Binder design against a bacterial STAS/SEC14 domain-containing protein

The target was a bacterial protein containing a STAS/SEC14 domain, and the sequence used may represent just one domain of it.

Target sequence: MTNTITIMPETNATTLFVHLHDTISVDDYIQFFDTPVRAIQQKNGWYNLLVYYDRDFKGWSEQAAALSFKCITDIGSTARRLAYVSPPDQRILLMKMMRPIIKAETRYFNLEDLDDAIAWMQAYRPETR

The starting design was a 63-residue minibinder: MSELLRKLIKAFEEVLKEEKVDKKEIKRVKREVEKKIKESKNEKEAIQRILRVFYDNFPPYFQ

In silico complex, binder last:
């Protein structure tokens, strides 16, 4: 069985980096997205997220989409920086729709710019005083 | 209705209009959303229901 979500090695204490493949299953969403991003948010009170869409990405299973709505309502407003690499156009429209809830600094990158997206996420500095 | 919910509904409506979705469908879905908000216990439940109603009616935009 091939995972539809892979946690990328750049993932750290504040930022989840995920690679999406095929149709996102509910089990992979829970294990490799929902659980880890909630853990980061719980520890810090905020989180950053990079989502890398594979060329074979096909969308979300209905169950995974439903759980993602709950995740958005629970912690979406605490995201500070979001990077979407090679997303479908529909993701960009959805982020426009979600703007009243999601205030995170958001950038979209082409596939060839993955390293730039990673660097942008790694350059994030929380206010420390 | 809270200002956040009002802004959310407006943002969805504006994007759907820009995408030239049928005005009758947008109006019908907006009324369904308003009904769901009335049935909701709190703002978080209302937000989740708004997302669900728009997903059910306009699924291609939720990728």
């Amino acid at each position: 069985m091939t995972n539809t979500i892979t946690i990328m090695p750049e993932t750290n204490a504040t930022t989840l980096f995920v690679h999406l493949h095929d149709t996102i299953s509910v089990d992979d969403y829970i294990q490799f997205f929902d659980t880890p991003v909630r853990a980061i948010q719980q520890k810090n009170g905020w989180y950053n997220l990079l989502v890398y869409y594979d060329r074979d990405f096909k969308g979300w299973s209905e169950q995974a989409a439903a759980l993602s709505f709950k995740c958005i309502t629970d912690i979406g407003s605490t995201a500070r920086r979001l990077a979407y690499v090679s997303p479908p156009d529909q993701r960009i429209l959805l982020m426009k729709m979600m703007r009243p809830i999601i205030k995170a600094e958001t950038r979209y990158f082409n596939l060839e710019d993955l390293d730039d997206a990673i660097a942008w996420m790694q350059a994030y500095r929380p206010e420390t005083r | 209705m809270s200002e956040l919910l009002r802004k959310l509904i407006k943002a969805f409506e504006e994007v759907l209009k820009e995408e030239k979705v049928d005005k009758k469908e947008i109006k019908r879905v907006k009324r369904e959303v308003e009904k769901k908000i009335k049935e909701s216990k709190n703002e978080k439940e209302a937000i989740q229901r708004i997302l669900r109603v728009f997903y059910d009616n306009f699924p291609p935009y939720f990728q």

The site was mostly helical. One stretch of the target supplied E62, A65, F69, K70 and T73, and another supplied L93, L94, K96, M97, M98, P100 and I101. The binder faced them with its first and third helices and its C-terminal loop.

All structures and mutational effects here were computed, not measured. Each variant was made from the best design so far and compared with it, and only predicted improvements were carried forward.

1. L51F replaced a leucine in the binder's third helix that lay against target F69 and M98. The mutation had no appreciable predicted effect on binding. The phenylalanine touched the same two residues, so the position apparently had room for a ring but offered it nothing new. Elsewhere, binder K44 formed a salt bridge with target D74, while binder D56 came near the like-charged target E62. L51 was retained.

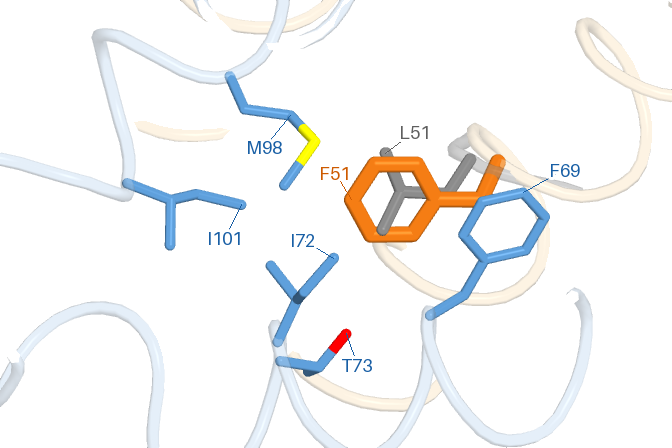
L51F beside target F69, M98 and I101, with the old side chain gray, the new one orange and target residues blue. These views use one predicted model apiece and draw its polar contacts as dashes; the text goes by what most predictions agree on, which may be fewer bonds.

2. I47F changed a third-helix isoleucine that contacted target T73 and I101. This variant was predicted to lose a great deal of affinity. The ring kept both partners and also reached target M98, so the contacts alone did not explain the loss. It may have been too bulky for a space suited to isoleucine, and I47 stayed.

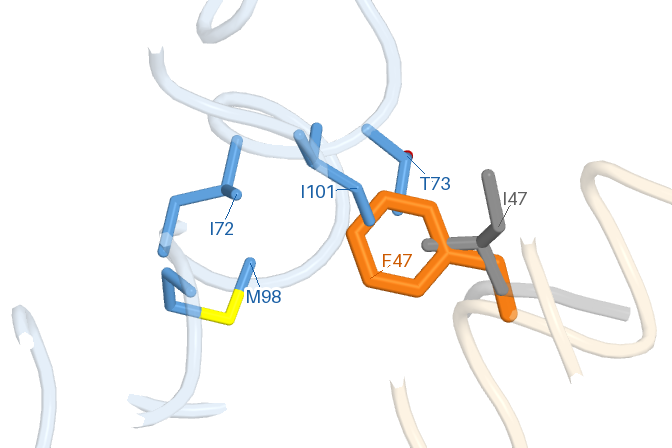
I47F with target T73, M98 and I101.

3. Q48I exchanged a third-helix glutamine that rested on target K70 and T73. Relative to the best design so far, it made the predicted interaction stronger. Isoleucine kept both contacts and added target F69, although binder D56 again approached target E62. Covering an aromatic ring and the carbon chain of a lysine probably suited a hydrocarbon side chain better than a polar amide. The Q48I variant became the best design so far.

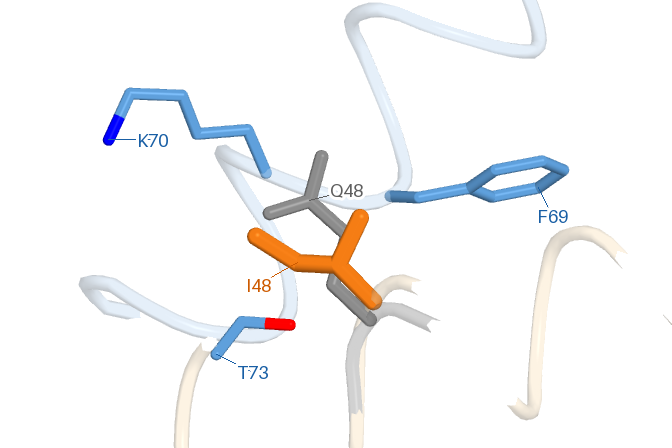
Q48I with target F69, K70 and T73.

4. I48F altered that new isoleucine, which touched target F69, K70 and T73. Predicted binding was preserved. Phenylalanine held on to F69 and K70 but left T73, as did binder I47, while binder L4 and L51 picked up target I101 and I72, respectively. Either hydrophobic residue seemed able to cover this patch, and with no gain from the ring, I48 was kept.

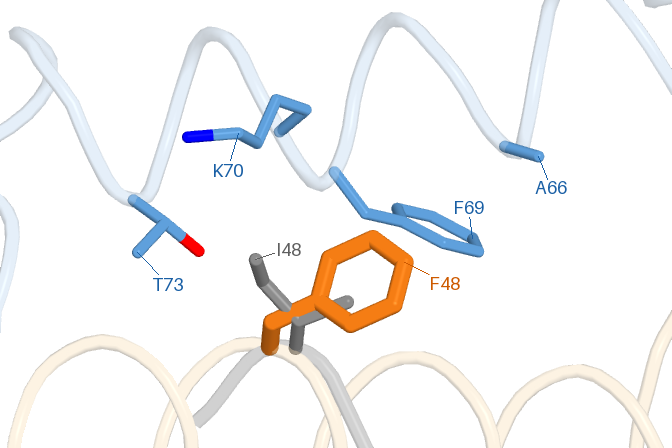
I48F with target F69, K70 and T73.

5. L4V shortened a leucine near the start of the binder's first helix, where it met target P100. As far as predicted binding went, the mutation was neutral. Valine only grazed target P100 and I101, and binder F12 lost touch with target M98. Position 4 probably lay at the rim of the interface and contributed little. The leucine remained.

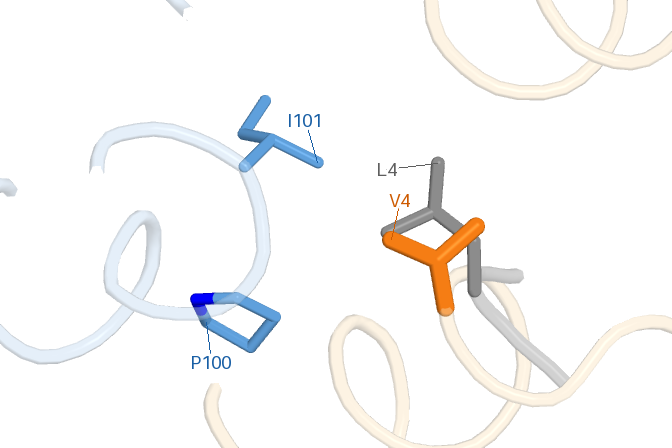
L4V with target P100 and I101.

6. V15R put arginine in place of a first-helix valine nestled against target L93, K96 and M97. The predicted effect was strongly unfavorable. The complex could not be modelled with confidence, so no new contacts could be assigned. A long, positively charged side chain would plausibly fit badly between two hydrophobic residues and a lysine. V15 was retained.

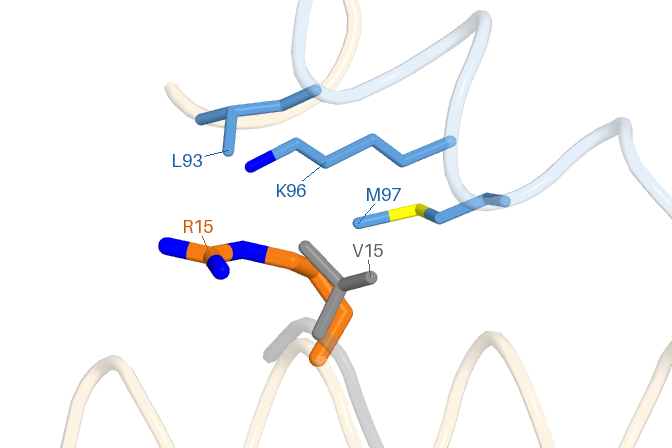
V15R with target L93, K96 and M97.

7. F12I replaced a first-helix phenylalanine that lay across target M97 and M98. The variant was expected to lose affinity. Isoleucine reached M97 but not M98, and binder Y61 came away from target L93 and M97. A few contacts formed elsewhere, including binder F54 with target M97, but they apparently could not replace a broad ring against two methionines. F12 stayed.

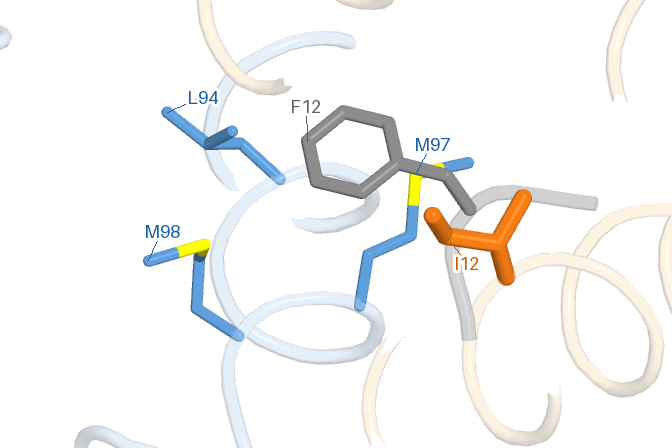
F12I with target L94, M97 and M98.

8. F12A reduced the same ring, the partner of target M97 and M98, to a methyl group. This made the modelled interaction much weaker than in the best design so far. Alanine touched only M97. Binder L51 and F54 also met that methionine, while binder L16 left it. The larger loss than with isoleucine suggested that hydrophobic volume mattered here, and the variant was dropped.

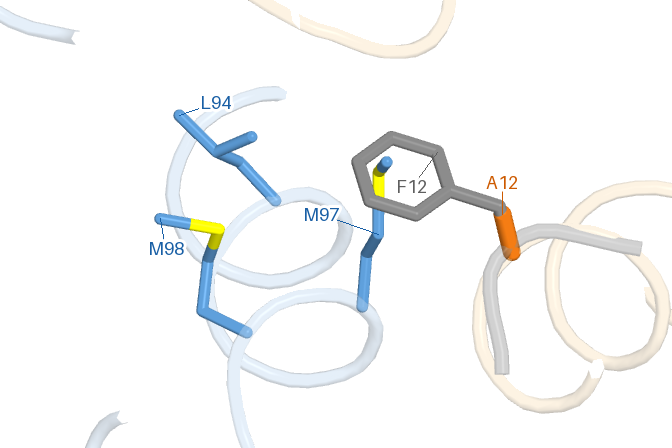
F12A with target L94, M97 and M98.

9. L8F enlarged a first-helix leucine that contacted target I101. Predicted binding was severely impaired. The ring added target M97 and M98, but binder F12 lost M98, and binder L16 and Y61 both lost M97. The new residue seemed to gain its contacts at the expense of its neighbors, which a new salt bridge from binder E18 to target K96 did not offset. L8 was kept.

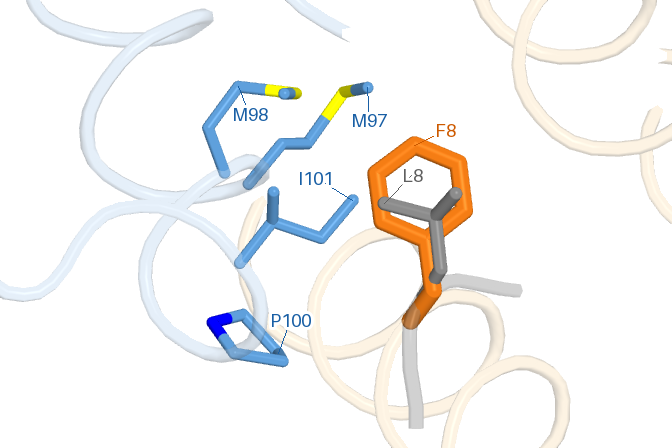
L8F with target M97, M98 and I101.

10. F12D substituted aspartate for the phenylalanine on target M97 and M98. For predicted binding, the mutation was highly detrimental. Aspartate touched only M97, and binder Y61 no longer reached that residue. Besides removing the ring, the change probably forced a carboxylate to shed water in nonpolar surroundings with no opposite charge to meet. It was not carried forward.

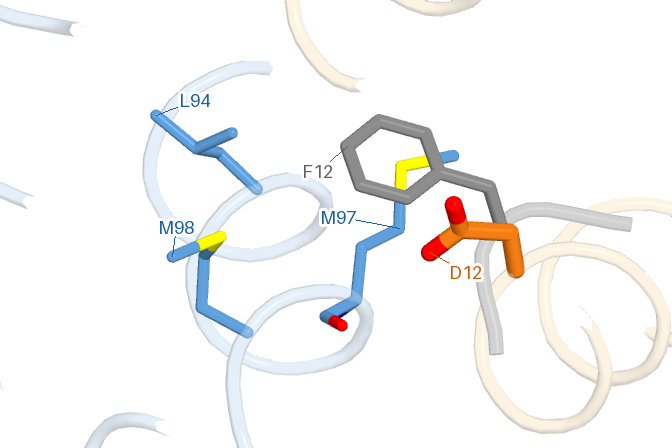
F12D with target L94, M97 and M98.

11. F12Q placed glutamine where the binder's ring had contacted target M97 and M98. The computed effect was strongly unfavorable. Glutamine also kept only M97, while binder F54 gained target L94 and M97 and binder L16 lost M97. Because glutamine is neutral, charge alone could not account for the losses at position 12, and the missing hydrophobic surface was the likelier common cause. F12 remained.

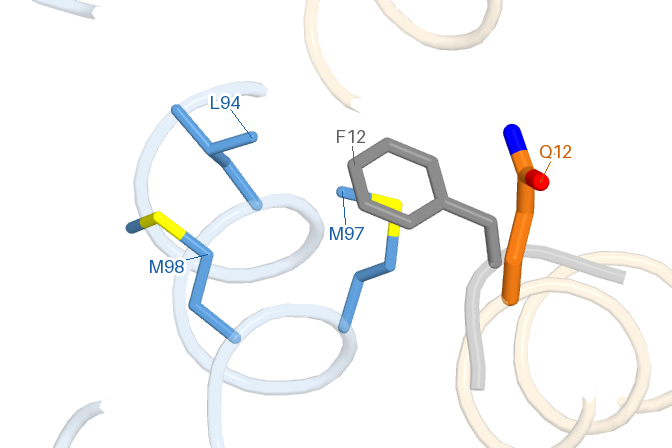
F12Q with target L94, M97 and M98.

12. L8Y introduced tyrosine at the binder leucine next to target I101. The variant was predicted to bind far less tightly. Tyrosine touched I101 and M98, and as with L8F, binder F12 lost target M98 and binder L16 lost target M97. Two rings with similar consequences pointed to shape, more than the hydroxyl group, as the likely difficulty. The leucine stayed.

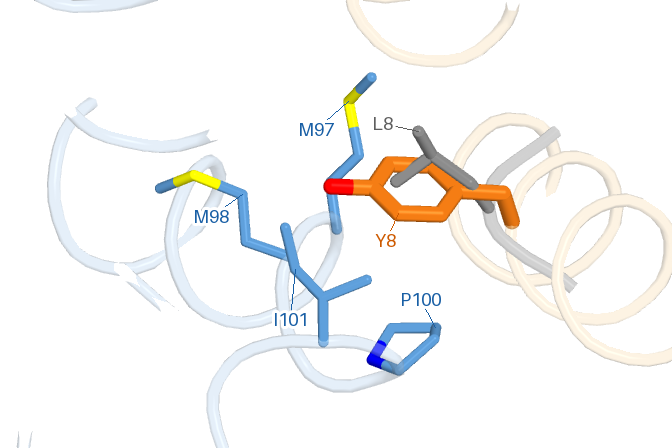
L8Y with target M97, M98 and I101.

13. K44E reversed the charge of a third-helix lysine that leaned on target T73. The predicted interaction became weaker than that of the best design so far. Glutamate still touched T73, but its negative charge now sat close to target D74. Repulsion between the two carboxylates was the likely cause, and K44 was retained.

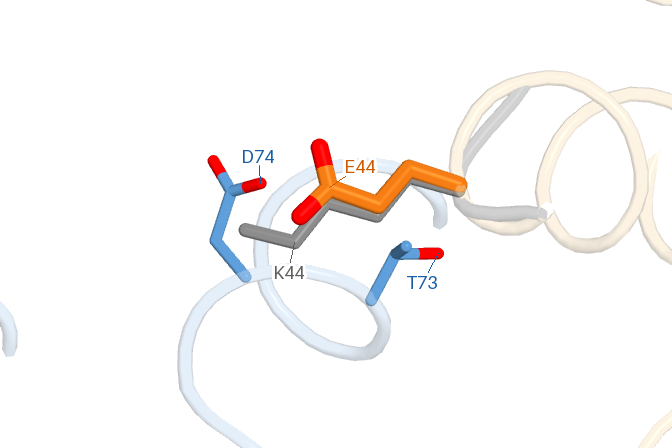
K44E with target T73 and D74.

14. F62E changed a phenylalanine in the binder's C-terminal loop that contacted target F69 and L94. Predicted binding was essentially maintained. The binder shifted on the target, and the new glutamate gave up both contacts, instead making a backbone-to-backbone hydrogen bond with target K58. Binder E18 gained a salt bridge to target K96, while binder R52 lost one to target E62. Gains and losses may have balanced in the altered pose, so this did not show that the ring was idle in the original one. F62 was kept.

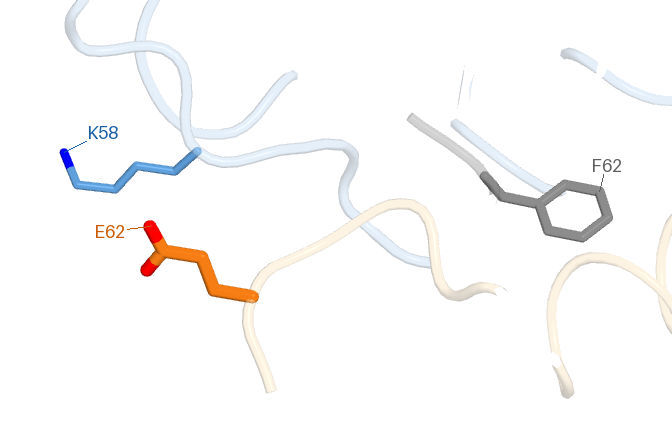
F62E with target K58, the old binder laid onto the new pose.

15. F12E set glutamate in place of the binder ring spanning target M97 and M98. In terms of expected binding, it was very detrimental. Like every other replacement here, it touched M97 and missed M98, and binder L16 also lost M97. Being one carbon longer than aspartate evidently did not make a charged side chain suitable for this nonpolar patch. The variant was set aside.

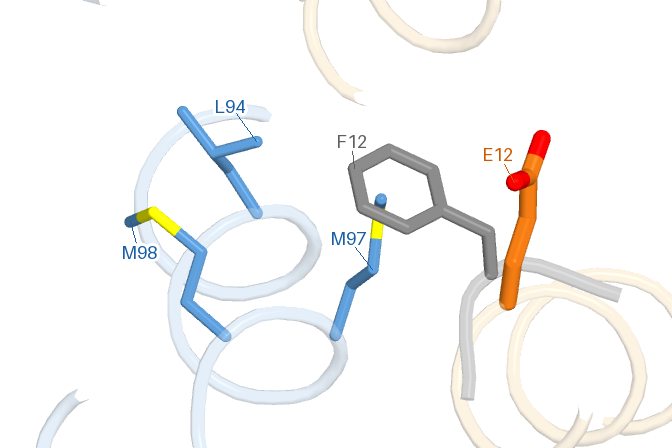
F12E with target L94, M97 and M98.

16. A11S added a hydroxyl to a first-helix alanine that sat against target M97 and P100. The predicted effect was favorable. Serine kept both contacts and hydrogen-bonded to the target backbone at K96 and M97. Binder L4 also gained target I101, and binder F12 gained target L94. Serine was probably small enough to preserve the close fit while engaging backbone groups that a methyl could not. This variant, carrying A11S and Q48I, became the best design so far.

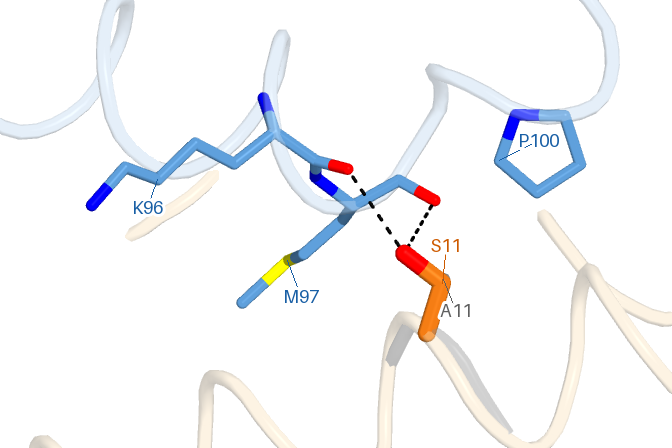
A11S with target K96, M97 and P100.

17. L8M substituted methionine for the binder leucine that now touched target P100 and I101. The variant was predicted to lose much of its affinity. Methionine kept both partners, but binder L4 lost target I101, binder F12 lost target L94, and binder Q63 lost a backbone hydrogen bond to target Y53. These changes only partly explained so large an effect. Taken with the two aromatic variants, the result suggested that leucine's compact, branched shape mattered, and L8 was retained.

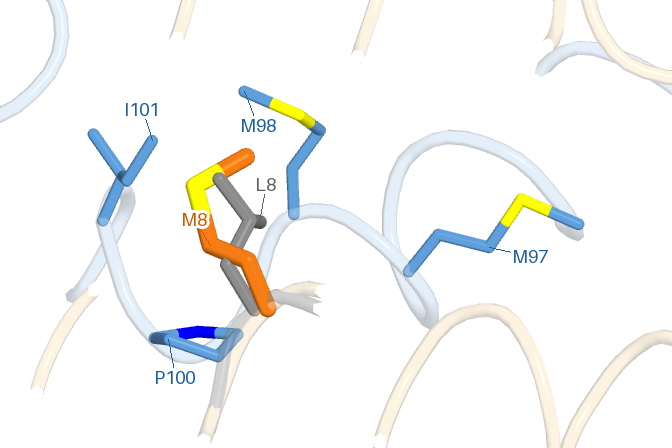
L8M with target M98, P100 and I101.

The best design overall combined Q48I and A11S. It had a confidently modelled interface and was predicted to bind far better than the starting design.

Final sequence: MSELLRKLIKSFEEVLKEEKVDKKEIKRVKREVEKKIKESKNEKEAIIRILRVFYDNFPPYFQ

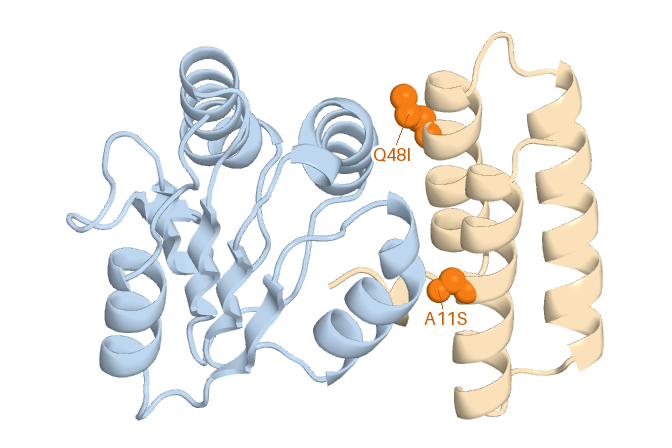
The whole final complex, with the target pale blue, the binder pale orange and the side chains that differ from the start as orange spheres.

For this target, the predictions favored a closely fitted hydrophobic face. On the binder's first helix, that meant leucine at position 8 against target P100 and I101, phenylalanine at 12 against target L94, M97 and M98, and valine rather than arginine at 15. Position 11 favored a small hydroxyl-bearing side chain able to reach the target backbone at K96 and M97. On the third helix, the predictions favored isoleucine at 47, a hydrophobic residue at 48 over target F69 and K70, and lysine rather than glutamate at 44, near target D74. Binder positions 4, 51 and 62 tolerated the one substitution tried at each, though the last did so with a shift in pose.

The changes to avoid, according to the predictions, were rings at binder positions 8 and 47, methionine at 8, smaller or polar residues at 12, a large charged residue at 15 and a negative charge at 44. Extra contacts were no guarantee of better predicted binding, especially when they came at the cost of those made by neighboring residues.